Mutations in a minibinder against an HTH gntR-type protein

The starting design was a helical minibinder of 68 residues, modelled with its third and fourth helices and the loop between them against an HTH gntR-type domain-containing protein from Alphaproteobacteria. All structures and binding effects described here were computed, not measured.

Target sequence: MRQRDPFGMAMASLRTALEEGLAPGQHLSVADIAASLKLSTSPVREALSRLCGEGLIEDRRGLGYFTRAAPFEDIIGLLDLEAAHVRLAARDGLVPGPHDAANAVVDLWILEVVARCENQPLVESLVRVRRRLGPLRRLGEALLDEDTPQSDDRLDAYYTRWRVAAGRLAAHVRRLDPDLSEYTRNIV

Starting design: MKASEKIREKAKKFLKEVGDEEALKLVEKVFDKVDDKEGEEILETLKEMEKKGLSLESYLRKYLRKVE

This is the structural model for those sequences.
């Protein structure tokens, strides 16, 4: 039997929501979350503050907490940054390269590279970048081009497909809501 | 070609300690498709992923699609 730790309950619920369904740039109301979880606001506020310190959400002064959202250019930069981390982590050759170029196969290989990497500062940085790209992977998966560019560099092909998907997601968002403020126009 | 009960029990014990019900379901399906050597490698990968805060469910789901 596990005890009722209000802070722990709030953290678990919010992490699950962040992983599974919240949109980029979405307002996170302390009161609404507390009501939904049947908790007081104090543990919920503490959990949101902790998630903000971990880089999973933002505190927008005067407006409250929001899920992270980034403009298209920043998403491209995060993809480039993740790629650089993965290449460095894979340099020792301990994990054989992916056996084909399919997106799922390369993604599995990336996870195995991270799992075996012994450079702890690199792993911590890589995991943070990868978590920031979670919304793109959730929202953009259906936008991936099944006609993969031919490339002997399977990692480059993987990130190229995600750059294209990010562009499609950005174009889709701009069509639906071209007049939103910077805080609400950003994609993933 | 199936992983033995010995490796399955090791993996289930670990995943129960973690408390990841979905990973528990997925690991049985993956282990139906791999031998003991591959099963041991998967278990070691899962342990490292847990330490690093990576999703065990996501890894196992992707692995299952690879071996199906």
């Amino acid at each position: 039997m596990r005890q009722r730790d209000p802070f722990g309950m709030a953290m678990a619920s919010l992490r699950t929501a962040l992983e599974e369904g919240l949109a980029p740039g979405q307002h996170l109301s302390v009161a609404d979350i507390a009501a939904s979880l049947k908790l007081s606001t104090s543990p919920v506020r503490e959990a949101l503050s902790r998630l903000c310190g971990e880089g999973l959400i933002e505190d927008r002064r005067g407006l409250g907490y929001f899920t992270r959202a980034a403009p298209f250019e920043d998403i491209i930069g995060l993809l480039d940054l993740e790629a650089a981390h993965v290449r460095l982590a894979a340099r020792d050759g301990l994990v054989p390269g992916p056996h084909d170029a399919a997106n799922a196969v390369v993604d599995l290989w990336i996870l195995e590279v991270v799992a075996r990497c012994e450079n702890q500062p690199l792993v911590e940085s890589l995991v943070r970048v990868r978590r920031r790209l979670g919304p793109l992977r959730r929202l953009g998966e259906a936008l991936l081009d099944e006609d993969t560019p031919q490339s002997d560099d399977r990692l480059d092909a993987y990130y190229t497909r995600w750059r294209v998907a990010a562009g499609r997601l950005a174009a889709h968002v701009r069509r639906l809501d071209p007049d939103l403020s910077e805080y609400t126009r950003n994609i993933v | 070609m199936k992983a033995s009960e010995k490796i399955r029990e090791k993996a289930k014990k670990f995943l129960k300690e973690v408390g990841d019900e979905e990973a528990l379901k997925l690991v049985e399906k993956v282990f139906d498709k791999v031998d003991d050597k591959e099963g041991e490698e998967i278990l070691e990968t899962l342990k490292e992923m847990e330490k690093k805060g990576l999703s065990l469910e996501s890894y196992l789901r992707k692995y299952l699609r690879k071996v199906e």

The binder's third helix met the target around Val114 and Ala115, its loop lay by target Val127 and Arg131, and its fourth helix covered target Leu108 and Leu111. Each round mutated the binder that was the running best at the time.

Round 1 tried E48F, replacing a third-helix glutamate that rested on target Ala115. Predicted affinity fell relative to the starting design. Phe48 touched target Ala115 and Arg116, and binder Thr45 gained a hydrogen bond to that arginine, so the contacts did not explain the loss.

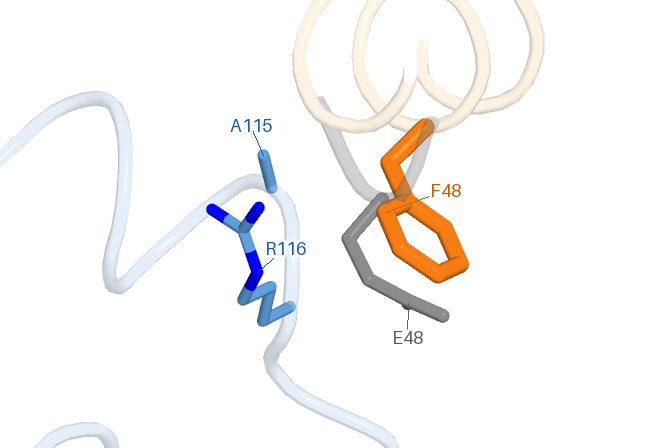
E48F beside target Ala115 and Arg116, with the old side chain gray, the new one orange and target residues blue. These views use one predicted model apiece and draw its polar contacts as dashes; the text goes by what most predictions agree on, which may be fewer bonds.

Round 2 looked at S58V, at a fourth-helix serine with no stable target contact. The prediction was stronger binding, and the mutation was kept. Val58 leaned on target Glu20, probably burying the nonpolar stem of that side chain and widening the interface.

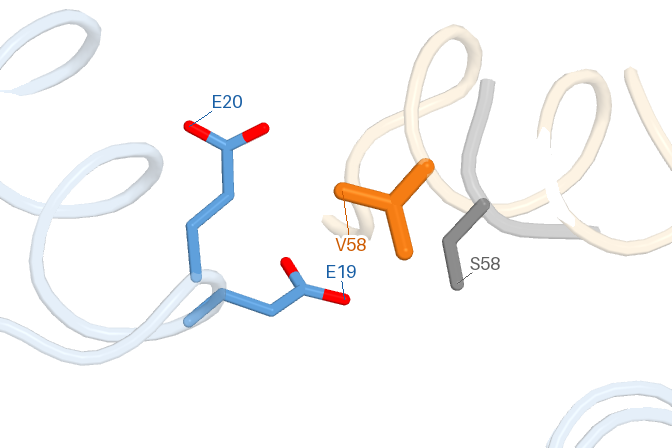
S58V with target Glu19 and Glu20.

In round 3, L54G removed a loop side chain that lay against target Val114 and Val127. This appeared to impair modelled binding severely. Gly54 made no lasting contact, which likely left the valines uncovered and the loop more flexible.

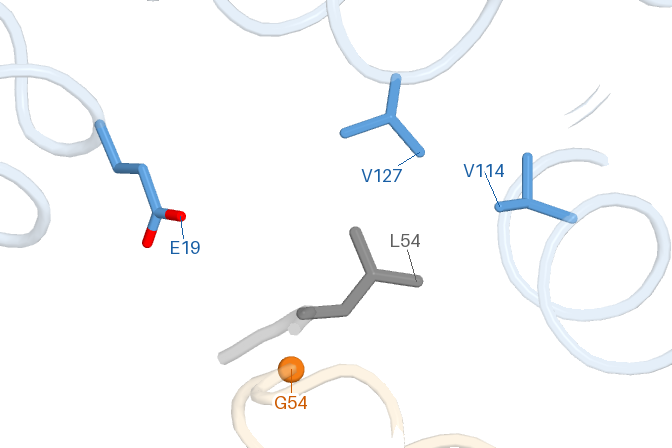
L54G with target Glu19, Val114 and Val127.

Round 4 put a large aromatic ring in place of the same leucine with L54W. Predicted affinity went down sharply. Trp54 kept both valine contacts and also reached target Leu111 and Arg130. The rigid ring may have been too bulky to sit comfortably, despite touching more of the target.

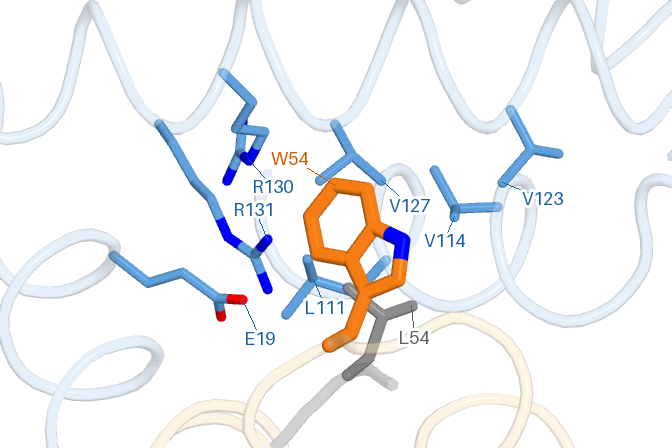
L54W with target Leu111, Val114, Val127 and Arg130.

Round 5 combined Y59I and K66W. Binder Tyr59 had covered target Leu108, Leu111 and Glu112, hydrogen bonding to the glutamate, while binder Lys66 touched Leu108. These fourth-helix mutations were predicted to weaken binding greatly. Ile59 only grazed the leucines, Trp66 met target His99 and Leu108, and binder Tyr63 took up a hydrogen bond to Glu112. Losing the broad ring of Tyr59 was a plausible cause, though neither mutation was tried alone.

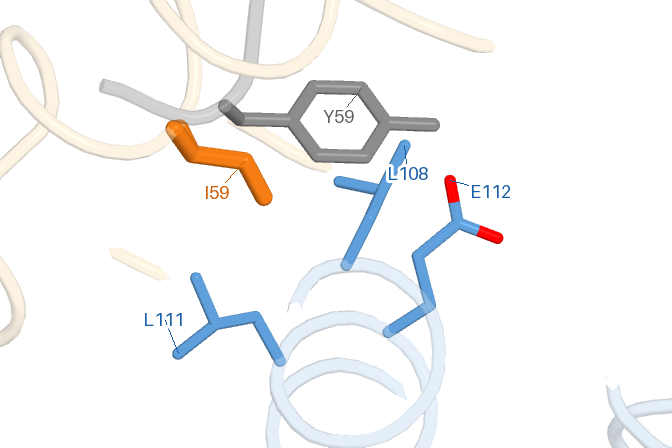
Y59I with target Leu108, Leu111 and Glu112.

Round 6 made S55N, at a loop serine that touched target Thr16 and formed a backbone hydrogen bond with target Glu19. Computed affinity turned out much lower. Asn55 scarcely reached either residue, suggesting that its larger amide prevented the close approach serine allowed.

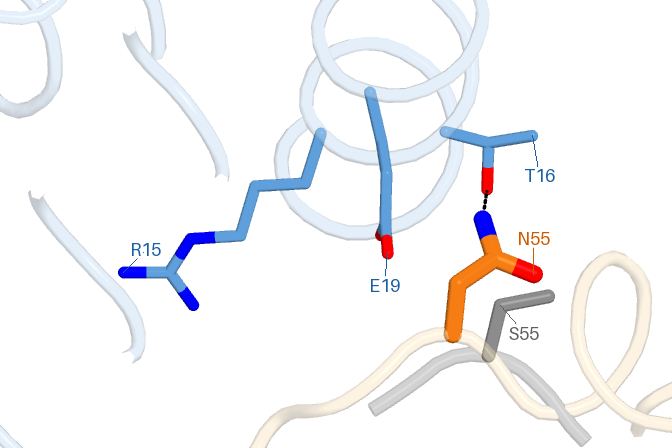
S55N with target Arg15, Thr16 and Glu19.

Round 7 paired K52S with Y59F. Binder Lys52 had hydrogen bonded to the backbone of target Val114, Ala115 and Cys117 and lain against Ala115 and Val123, while binder Tyr59 held target Leu108, Leu111 and Glu112. For this variant, predicted affinity fell far below the running best. No reliable binding arrangement emerged. Serine was probably too short for the lysine's bonds, and phenylalanine lacked a hydroxyl for Glu112, but the two effects could not be separated.

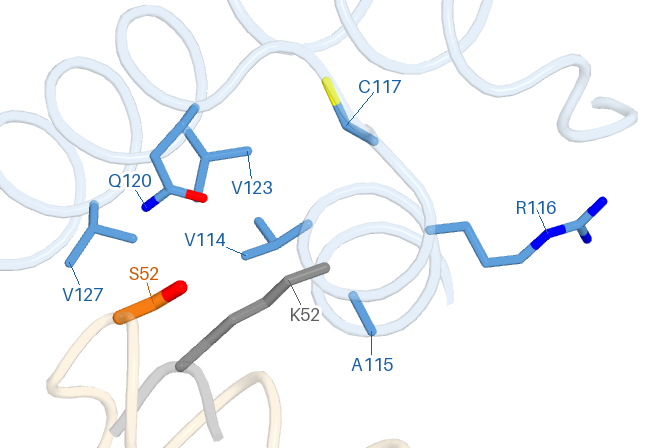
K52S with target Val114, Ala115, Cys117 and Val123.

Round 8 examined E48D, shortening the glutamate on target Ala115. The prediction was reduced binding. Asp48 still touched Ala115, leaving no clear reason in the contacts; a charge held closer to the helix backbone may have been less favorable.

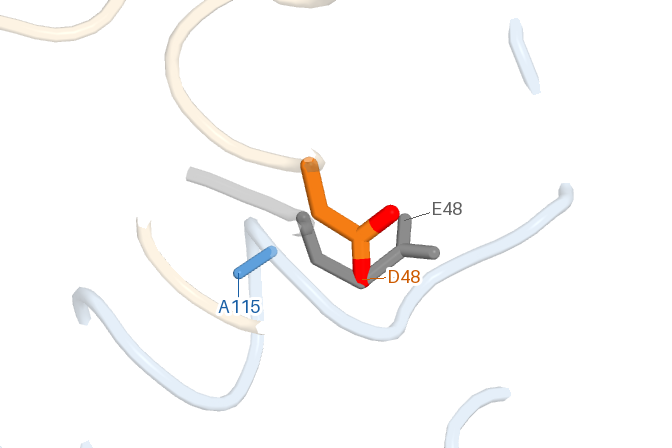
E48D with target Ala115.

Round 9 brought Y59M and K62R together. Binder Tyr59 had lain across target Leu108, Leu111 and Glu112, and binder Lys62 had formed a salt bridge with target Asp107 and touched Leu111. The pair appeared to impair modelled binding badly, and the binder could not be placed with confidence. Either the lost ring and hydroxyl or arginine's bulkier charged group could have been responsible.

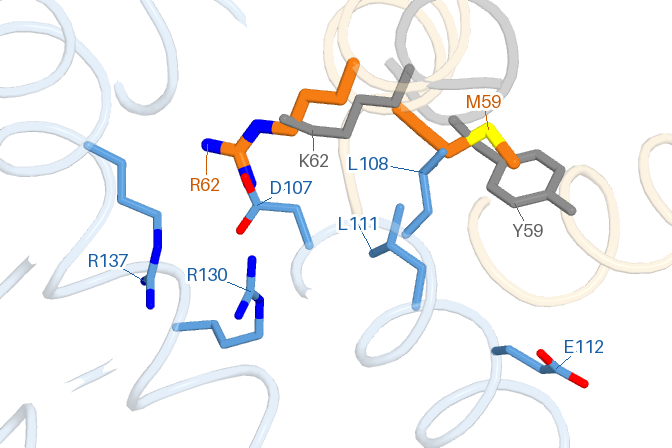
Y59M and K62R with target Asp107, Leu108, Leu111 and Glu112.

Round 10 introduced L54M and L56P. Binder Leu54 had rested on target Val114 and Val127, whereas Leu56, at the start of the binder's fourth helix, had no regular target partner. Predicted affinity went up, and both mutations were carried forward. Met54 lay against target Glu19 and Val127, Pro56 stayed off the target, and binder Lys52 shifted its packing from target Ala115 to Val114. Flexible methionine may have fitted the surface better, or proline may have steadied the start of the helix; neither could be credited alone.

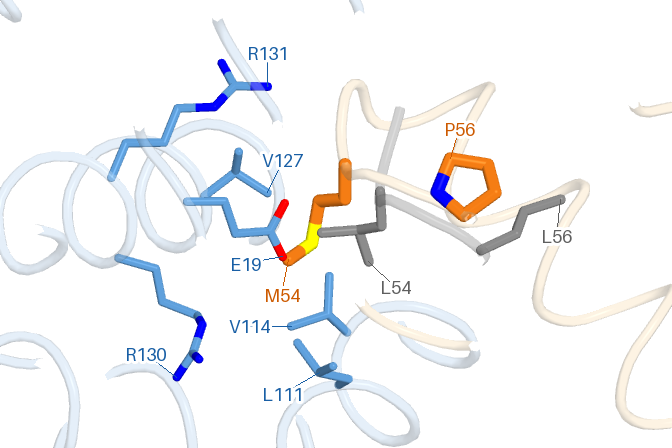
L54M and L56P with target Glu19, Val114 and Val127.

In round 11, K52D reversed the charge of the lysine that bonded to the backbone of target Val114, Ala115 and Cys117. This third-helix mutation was predicted to weaken binding drastically, and it yielded no dependable model of the complex. Those target residues lay at the end of a helix, where exposed carbonyl oxygens would likely welcome lysine's positive amine and repel aspartate.

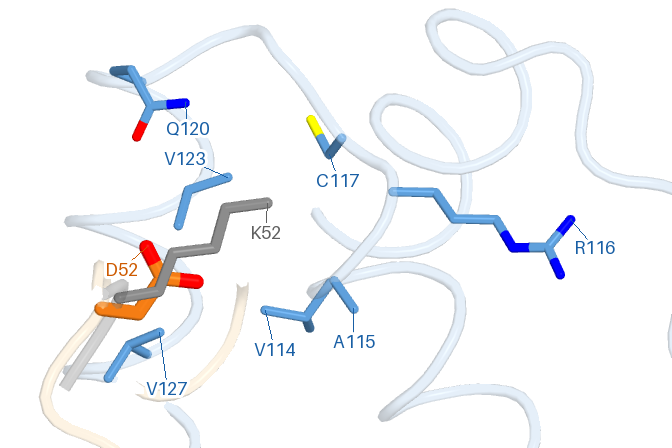
K52D overlaid on the earlier design's pose, with target Val114, Ala115 and Cys117.

Round 12 tried a longer acid, K52E, at the same backbone-binding lysine. Computed affinity again turned out much lower, with the binder's placement uncertain. Extra reach evidently could not replace a positive hydrogen bond donor.

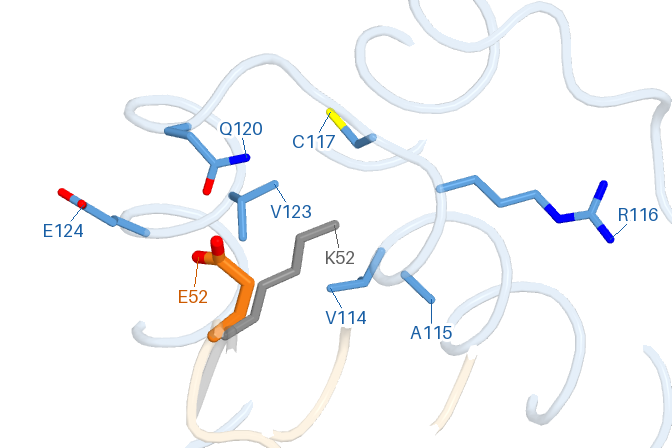
K52E overlaid on the earlier design's pose, with target Val114, Ala115, Cys117 and Glu124.

Round 13 combined E48L and K52M, making both the glutamate on target Ala115 and the backbone-binding lysine nonpolar. Relative to the running best, predicted affinity fell steeply, and no trustworthy pose was found. Methionine resembles lysine in length but lacks its amine, which again pointed to the lost hydrogen bonds, although Leu48 may have contributed.

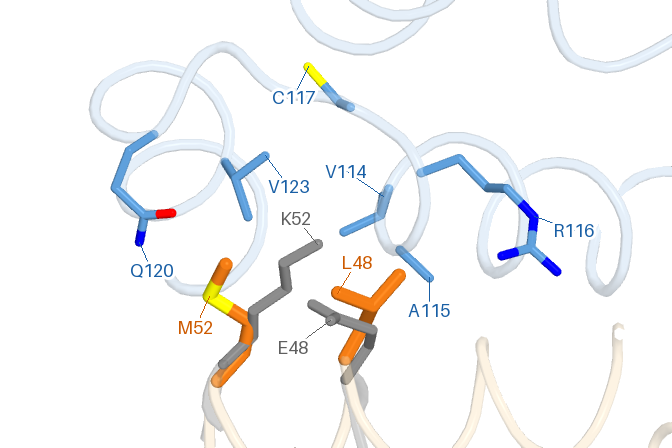
E48L and K52M with target Val114, Ala115, Arg116 and Cys117.

Round 14 looked at M49L, at a third-helix methionine touching target Leu111. The prediction was enhanced binding, and this variant became the running best. Leu49 contacted target Leu111, Val114 and Ala115, while binder Val58 gained contact with target Thr16. The branched side chain probably filled this hydrophobic patch more snugly.

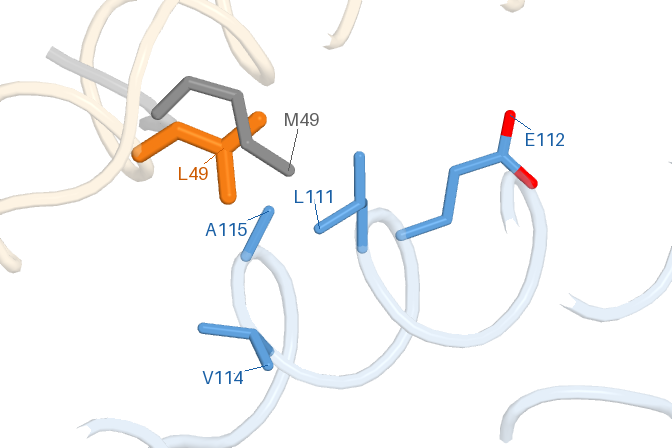
M49L with target Leu111, Val114 and Ala115.

In round 15, E48N exchanged the glutamate on target Ala115 for a neutral amide. It appeared to leave modelled binding about the same and was not kept. Asn48 still touched Ala115 and added a hydrogen bond to its backbone, but binder Leu49 lost target Leu111, so gain and loss may have cancelled.

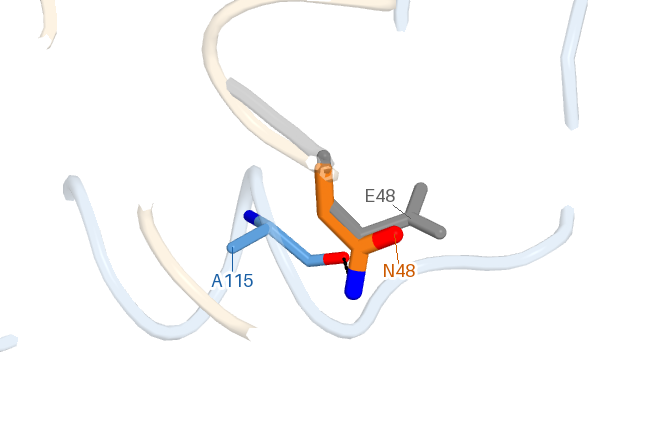
E48N with target Ala115.

Round 16 made E57D, at a fourth-helix glutamate that touched and hydrogen bonded to target Thr16. Predicted affinity went down. Asp57 had no consistent contact, presumably being too short to reach. Binder Asp20, Thr45 and Ser55 also lost interactions with target Ala12, Ala115 and Glu19 respectively, although binder Lys52 picked up target Ala115 and binder Met54 picked up target Leu111.

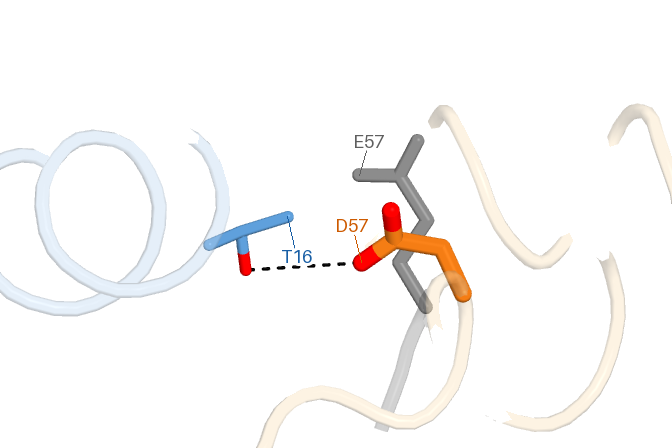
E57D with target Thr16.

Round 17 joined L49G with E57H, replacing the leucine on target Leu111, Val114 and Ala115 and the glutamate on target Thr16. The double mutation was predicted to weaken binding greatly. Gly49 merely brushed Ala115, while His57 touched target Thr16 and hydrogen bonded to Glu19 and Glu20. The binder shifted, and among other contact changes its Lys52 lost the bond to the backbone of target Val114. Lost hydrophobic packing probably outweighed the new polar contacts, but histidine's own effect remained unknown.

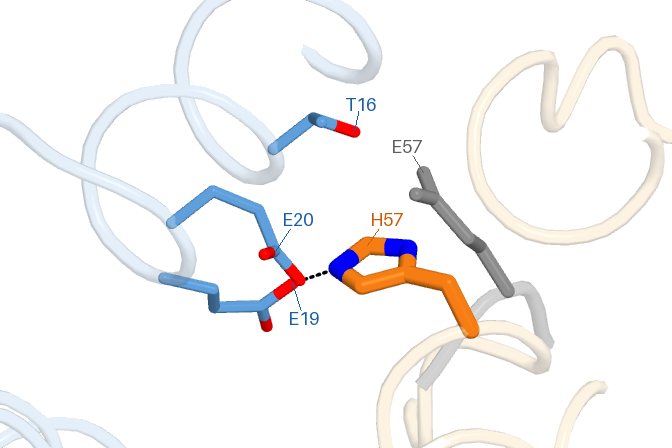
E57H with target Thr16, Glu19 and Glu20.

The best design overall came from round 14. It carried M49L, L54M, L56P and S58V, had a confidently modelled interface, and was predicted to bind far better than the starting design.

Final design: MKASEKIREKAKKFLKEVGDEEALKLVEKVFDKVDDKEGEEILETLKELEKKGMSPEVYLRKYLRKVE

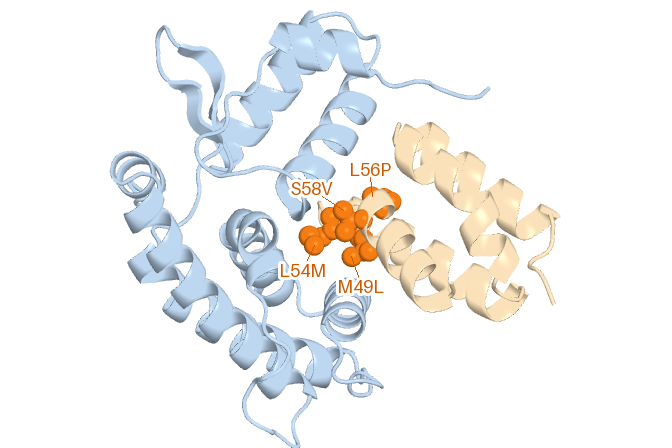
The final complex, with the target pale blue, the binder pale orange and side chains that differ from the start as orange spheres.

The predictions favored a binder with lysine at position 52, donating hydrogen bonds to the backbone of target Val114, Ala115 and Cys117. Around it they favored medium-sized hydrophobic side chains: leucine at 49 on target Leu111, Val114 and Ala115, and methionine at 54 on target Val127, accompanied by proline at 56. Tyrosine at 59 appeared to suit target Leu108, Leu111 and Glu112, though it was only ever replaced alongside another mutation. Facing target Thr16, Glu19 and Glu20, the preferred binder residues were a small serine at 55, a glutamate with enough reach at 57 and a valine at 58. Binder Arg61 and Lys62 added salt bridges to target Glu20, and the lysine also paired with target Asp107.

The predictions argued against acids at binder position 52, glycine or tryptophan at 54, asparagine at 55, aspartate at 57, and phenylalanine or aspartate at 48. Double mutations that removed Leu49, Lys52 or Tyr59 also fared poorly. Side chains of fitting size and chemistry seemed to matter more than simply touching more of the target.